User: The target is 50S ribosomal protein L17 from Candidatus Sungbacteria, possibly just one domain of it.

Target sequence: MRHRKKGRKFGRERNIRRALMKSLAVSFFTKGRIETTEAKAKELRPFVERLISFGKNPTVAHRRIIAARVSPAITNAIIRMGEKMKSRNGGYTRVIKAGPRKSDSSQRAIIEAVE

Starting minibinder: MSFKEKVEKKIKEFINAIKANFEMKDIWNEVGGGDEEVDEEEEEIMIKVMKLLKQDFINALIKLIKEHLQQ

Co-folded model of the target and the binder:
């Protein structure tokens, strides 16, 4: 049986996008803020905010989800940020427009944790 | 807290952990462009996490049962 499904390329492209977002999330939790394109900052925001919510309730299950889907190396950083956000029910980050870069006019933004 | 209440709490925690894992998967799907097809890498991650969550739950129940039987 030689039946092939279409859509193999969609899966590979999706994995590349997810790897980029994972890398941006690692940078965000390591530094507390990062500068990137406005589009990437807006895409990253719901993902990092969900991770912060997991850090507010650092169960073993939540630690395993964070370690598997992001990185074991920054799990403690995520938990520390969740502790800072205990009093909030969402809105853990802000995206600040940084204007276009001179060299290529790309729309830049800073994503950072709120206090 | 009674033995029954401790078991019910662990079951609730496990159900919530399963929901959290699927919620994170849905967020990743949206980041990937909203494609509902699941590739092999996402399937491997889902299976790995679910296996770990199940093992944690089973171990927690075994601990509760052992403690109860020692009373």
């Amino acid at each position: 049986m030689r039946h092939r499904k279409k859509g193999r390329k969609f899966g590979r492209e999706r994995n590349i996008r997810r790897a980029l977002m994972k890398s941006l999330a690692v940078s965000f939790f390591t530094k507390g803020r990062i500068e990137t394109t406005e589009a990437k900052a807006k895409e990253l925001r719901p993902f990092v905010e969900r991770l912060i919510s997991f850090g507010k309730n650092p169960t073993v299950a939540h630690r395993r989800i964070i370690a598997a889907r992001v990185s074991p190396a920054i799990t403690n950083a995520i938990i520390r940020m969740g502790e800072k956000m205990k009093s909030r029910n969402g809105g853990y980050t802000r995206v600040i427009k940084a204007g276009p870069r001179k060299s290529d006019s790309s729309q830049r933004a800073i994503i950072e944790a709120v206090e | 807290m009674s033995f029954k209440e401790k078991v019910e709490k662990k079951i609730k925690e496990f159900i919530n952990a399963i929901k959290a894992n699927f919620e994170m998967k849905d967020i990743w799907n949206e980041v990937g462009g909203g494609d509902e097809e699941v590739d092999e890498e996402e399937e491997e991650i889902m299976i790995k996490v679910m296996k770990l969550l199940k093992q944690d739950f089973i171990n927690a129940l075994i601990k509760l049962i052992k403690e109860h039987l020692q009373q």

What is the site like?

Reply: It is mostly helical, with arginines such as R14, R18, R50, R64 and R69 alongside the hydrophobic M21, F47, F54 and I65. All structures and binding outcomes here are computed predictions, not measurements.

User: The starting design is our reference until a candidate beats it. Binder V31 rests on target M21, with a backbone hydrogen bond to R17. What is the predicted effect of V31L on binding?

Reply: Negative. The candidate has no reliable placement, so its contacts are unknown. Leucine may be too long for this spot.

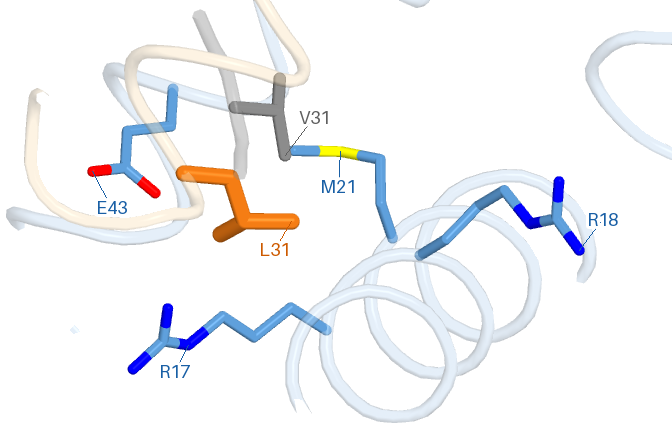
V31L near target R17, R18, M21 and E43, with the old side chain gray, the new one orange and target residues blue. The close-ups each come from a single predicted structure, whose polar contacts are dashed; the text follows the consensus of the predictions, so the two can differ.

User: Binder D35 and D56 form salt bridges with target R14 and R64 respectively, while V38 grazes R14. Would D35W+V38I+D56T leave binding unaffected?

Reply: No, predicted binding drops sharply, and the pose is uncertain. Removing two acidic partners of arginines is a plausible cause, though no edit is isolated.

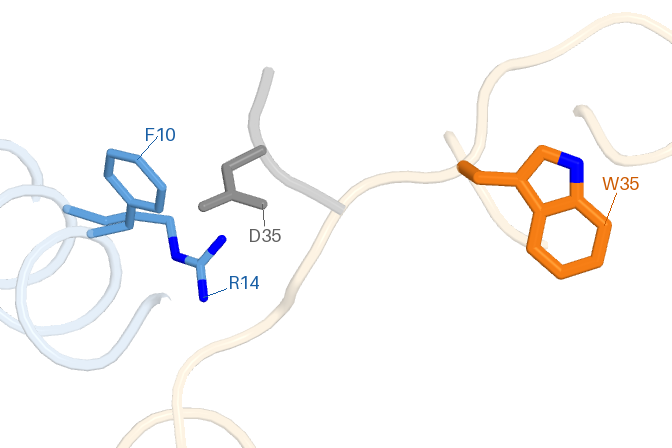
D35W overlaid on the reference pose, beside target F10 and R14.

User: Binder E23 pairs with target R50, M46 brushes R69, and V49 lightly meets I65 and A68. Where does E23Q+M46K+V49T land relative to the reference?

Reply: Below it in predicted binding, with no dependable contacts. Losing an acid and adding a lysine may both suit this positive surface poorly.

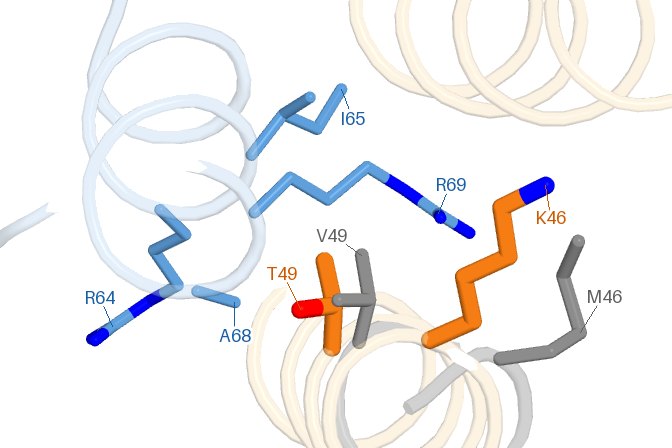
V49T and M46K on the reference pose, near target R64, I65, A68 and R69.

User: Binder A17 skims target A61 and I65, V31 meets M21 and R17, and E41 hydrogen-bonds to N15. What is the effect of A17V+V31E+E41D?

Reply: Strongly negative, as predicted. No clear arrangement emerges, but placing a charge against the nonpolar target M21 could be costly.

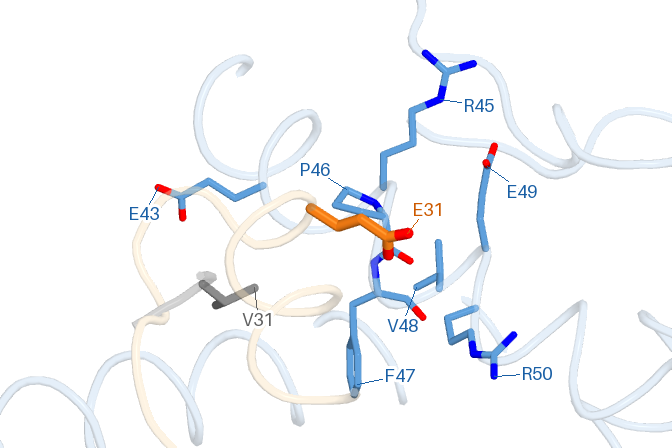
V31E on the reference pose, with target residues including E43, F47 and R50.

User: Binder D39 only grazes target R14, N15 and R18. Is it true that D39Q leaves binding unaffected?

Reply: No, modelled binding falls steeply, and the binder cannot be placed with confidence. The negative charge probably matters even without close contact, since electrostatic attraction acts over a distance.

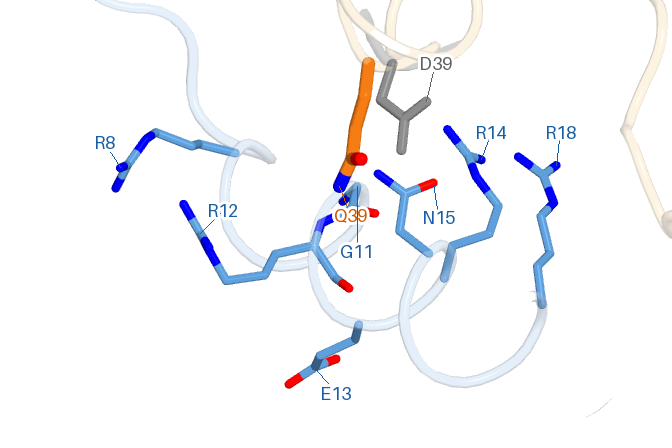
D39Q on the reference pose, with target residues including R14, N15 and R18.

User: Binder V38, in the loop, brushes target R14. Where does V38E land?

Reply: Above the reference in predicted binding, so it is carried forward. E38 holds no steady target contact, so contacts do not explain the gain. An acid may simply suit these basic surroundings better than valine.

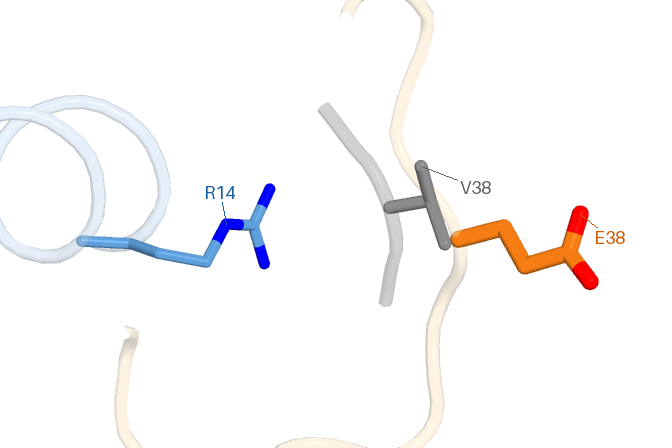
V38E beside target R14.

User: Binder E23 and D35 form salt bridges with target R50 and R14, and V49 skims I65 and A68. What does E23N+D35S+V49L do?

Reply: Its predicted effect is strongly negative. The geometry is unresolved, though removing two acids probably weakens charge complementarity. The leucine's share cannot be separated.

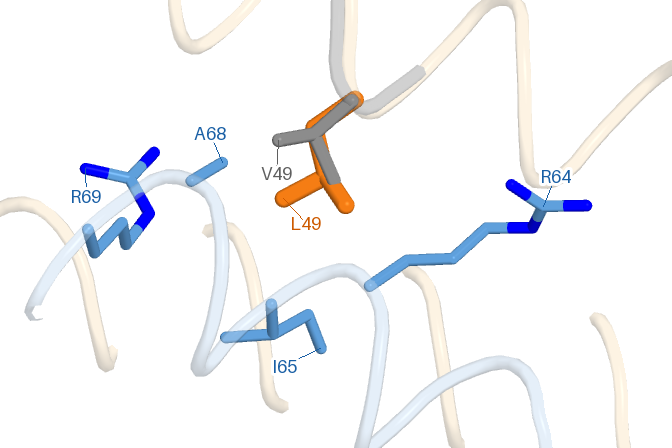
V49L on the reference pose, near target R64, I65, A68 and R69.

User: Binder E42 makes a salt bridge with target R69. Would binding be unchanged by E42Y?

Reply: No, it is predicted to drop heavily, leaving no trustworthy pose. Tyrosine is bulky and neutral, and likely cannot replace a carboxylate beside arginine.

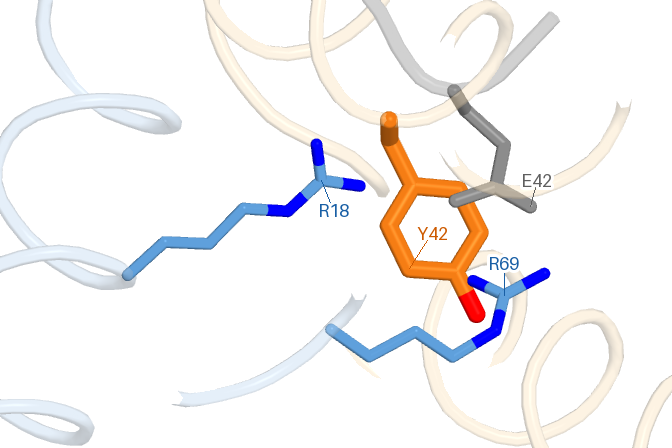
E42Y on the reference pose, with target R18 and R69.

User: Binder E37 grazes target R14, I45 leans on R69, and V49 brushes I65 and A68. Where does E37G+I45T+V49I stand?

Reply: Above the reference in the prediction, and all three edits stay. G37 has no lasting contact, T45 still meets target R69, and I49 settles against A68 and R69. Binder N21 loses its hydrogen bond to R69, and E23 and M24 stop packing against R50. Isoleucine's extra carbon may improve the fit, though the gain belongs to the set.

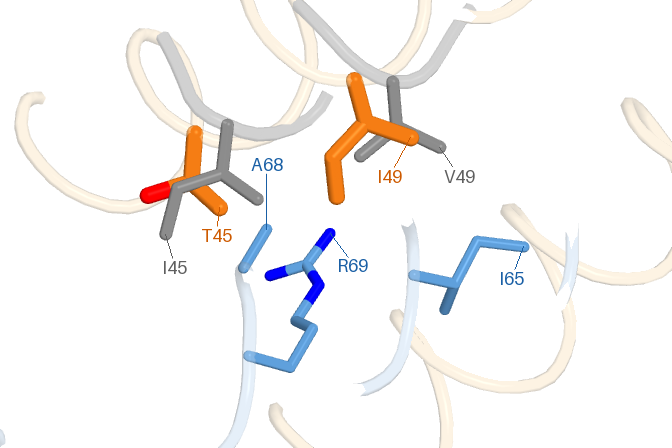
V49I and I45T with target I65, A68 and R69.

User: Binder D39 now lies against target R14 and forms salt bridges with R14 and R18. What is the predicted effect of D39E?

Reply: Neutral, so the reference keeps D39. E39 has no persistent contact, and binder D35 loses its bridge to R14. Compared with D39Q on an earlier reference, this suggests that charge matters more here than exact pairing.

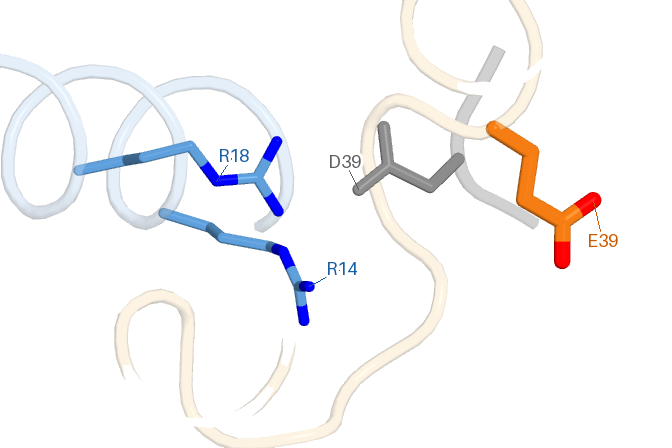
D39E with target R14 and R18.

User: Binder V31 now nestles among target R18, M21 and F47, E41 hydrogen-bonds to N15, and D56 pairs with R64. Does V31I+E41K+D56S leave binding as it is?

Reply: No, computed binding is far weaker, and the new contacts are uncertain. Reversing one negative charge and deleting another probably hurts, and isoleucine may crowd the valine's niche.

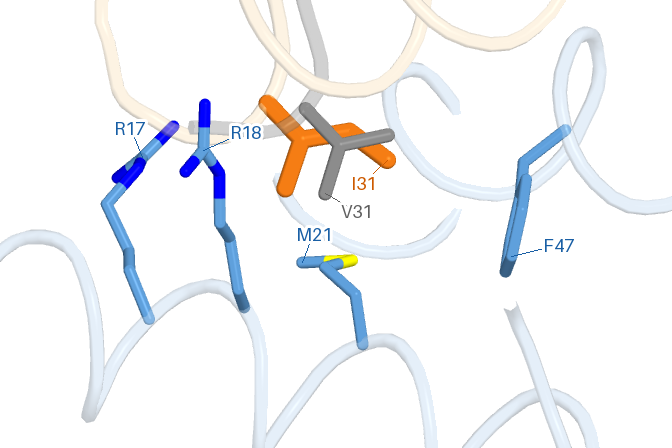
V31I among target R17, R18, M21 and F47.

User: Binder N29 hydrogen-bonds to target R18, M46 skims R69, and L53 rests on A61. Where does N29Q+M46R+L53Q land?

Reply: Far below the reference in predicted binding, without a settled pose. The new arginine may repel target R69, while glutamine at binder position 53 may spoil a nonpolar contact.

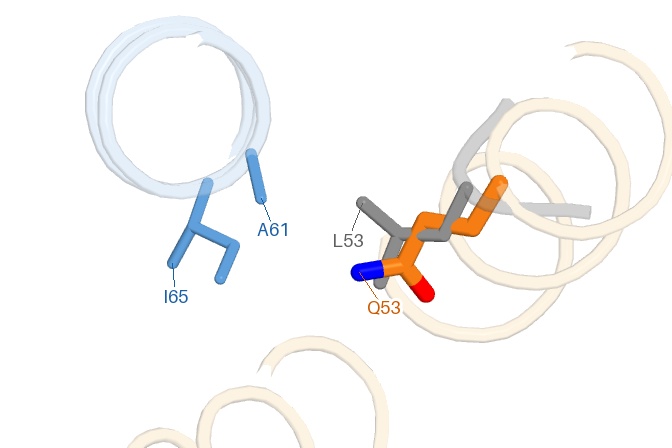
L53Q on the reference pose, near target A61 and I65.

User: Binder I27 lies against target F47 and R50, E38 has a backbone hydrogen bond to R14, and I49 meets A68 and R69. What is the effect of I27E+E38V+I49V?

Reply: Strongly negative in the prediction, with no reliable placement. Two retained edits are undone and a charge replaces a hydrophobic partner of target F47. Any of these could contribute.

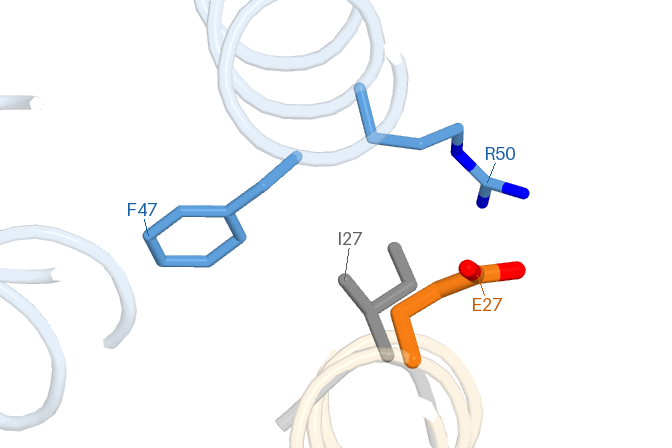
I27E on the reference pose, beside target F47 and R50.

User: Binder M46 grazes target R69, L52 leans on R64, and L53 on A61. Is binding unaffected by M46F+L52Q+L53F?

Reply: No, predicted binding rises greatly, making this the reference. F53 reaches both target A61 and I65, while F46 and Q52 only brush R69 and R64. Binder A20, E23 and M24 gain packing against target H62, F54 and V70 respectively. Binder E23 loses its bridge to R50, and N21 and D56 stop packing against I65 and R64. The ring at 53 may cover the hydrophobic patch better, but its contribution is not isolated.

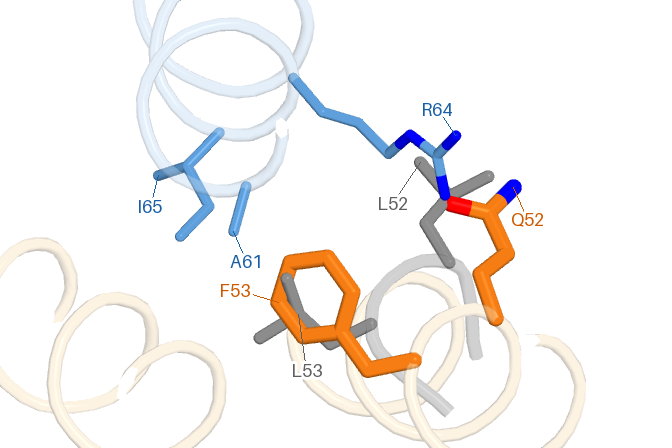
L53F and L52Q with target A61, R64 and I65.

User: Binder E23 now rests on target F54, G33 skims R14 and R17, and G37 has no regular partner. Where does E23D+G33I+G37S stand?

Reply: Far below the reference, as modelled, and its pose is unclear. The loop may need glycine's flexibility, or aspartate may be too short to reach target F54.

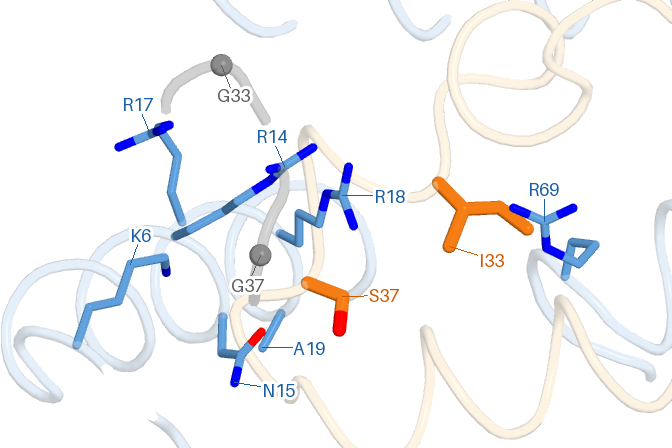
G33I and G37S on the reference pose, with target residues including R14, R17 and R18.

User: Binder V31 still sits among target R18, M21 and F47. What is the effect of V31N?

Reply: Strongly negative for predicted binding, with no dependable contacts. Asparagine is similar in size but polar. Together with V31L, this suggests the position needs a side chain both compact and nonpolar.

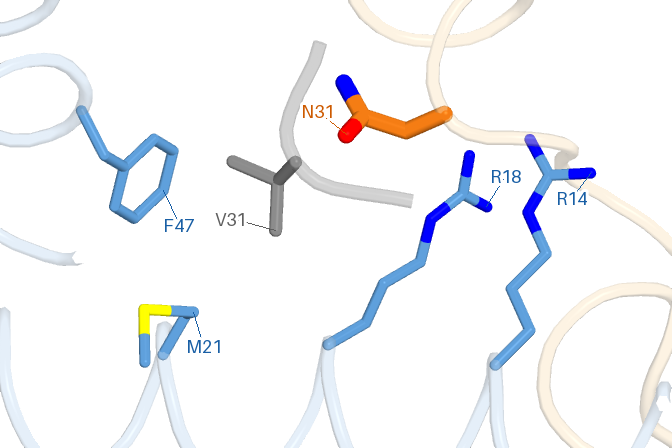
V31N on the reference pose, near target R14, R18, M21 and F47.

User: Binder E23 touches target F54, E38 rests on G11, and Q52 grazes R64. Would E23Q+E38R+Q52M leave binding unaffected?

Reply: No, it is expected to fall sharply. The arrangement is uncertain, but losing two acids and adding an arginine plausibly works against this basic site.

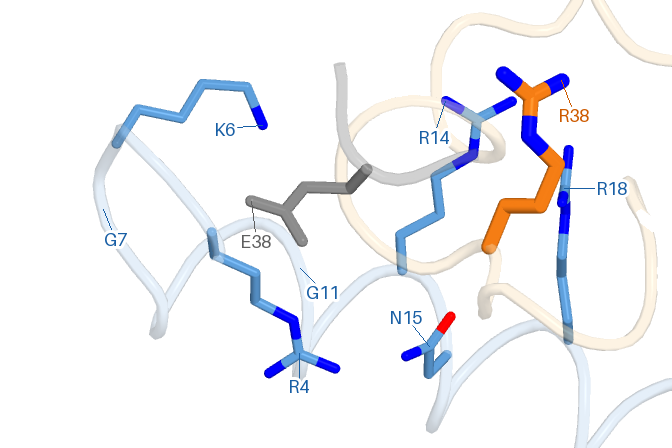
E38R on the reference pose, with target residues including G11, R14 and R18.

User: Which design comes out best overall?

Reply: The one carrying E37G+V38E+I45T+M46F+V49I+L52Q+L53F. Its predicted binding is far better than the start's, and its interface is confidently modelled.

Final sequence: MSFKEKVEKKIKEFINAIKANFEMKDIWNEVGGGDEGEDEEEEETFIKIMKQFKQDFINALIKLIKEHLQQ

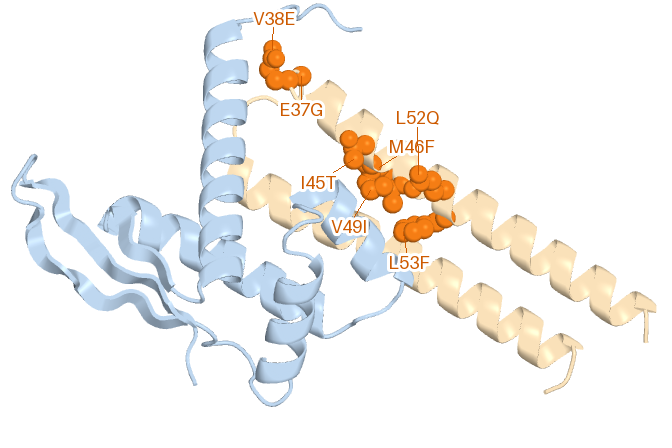
The final complex, with the target pale blue, the binder pale orange and side chains that differ from the start as orange spheres.

User: What does this target want from a binder?

Reply: The predictions favor a hydrophobic center flanked by acids. On the binder's first helix, A20, M24, I27 and W28 cover a surface including target F47, L51, F54 and I65, and compact V31 fits against R18, M21 and F47. On the second helix, I49 meets target A68 and R69, and F53 meets A61 and I65. Binder A20, M24 and W28 are never edited, so their importance is inferred from contacts, and I49 and F53 each arrive with other edits.

Around that center, binder D39 pairs with target R14 and R18, E42 with R18 and R69, E30 with R50, and D56 with R64. Single edits support acids at binder positions 38, 39 and 42 most directly.

The predictions argue against neutralizing those acids or putting a larger or polar residue at 31. Less certainly, because the edits come in groups, they also disfavor added positive charge, polar residues at 27 or 53, and replacing the loop glycines at 33 and 37.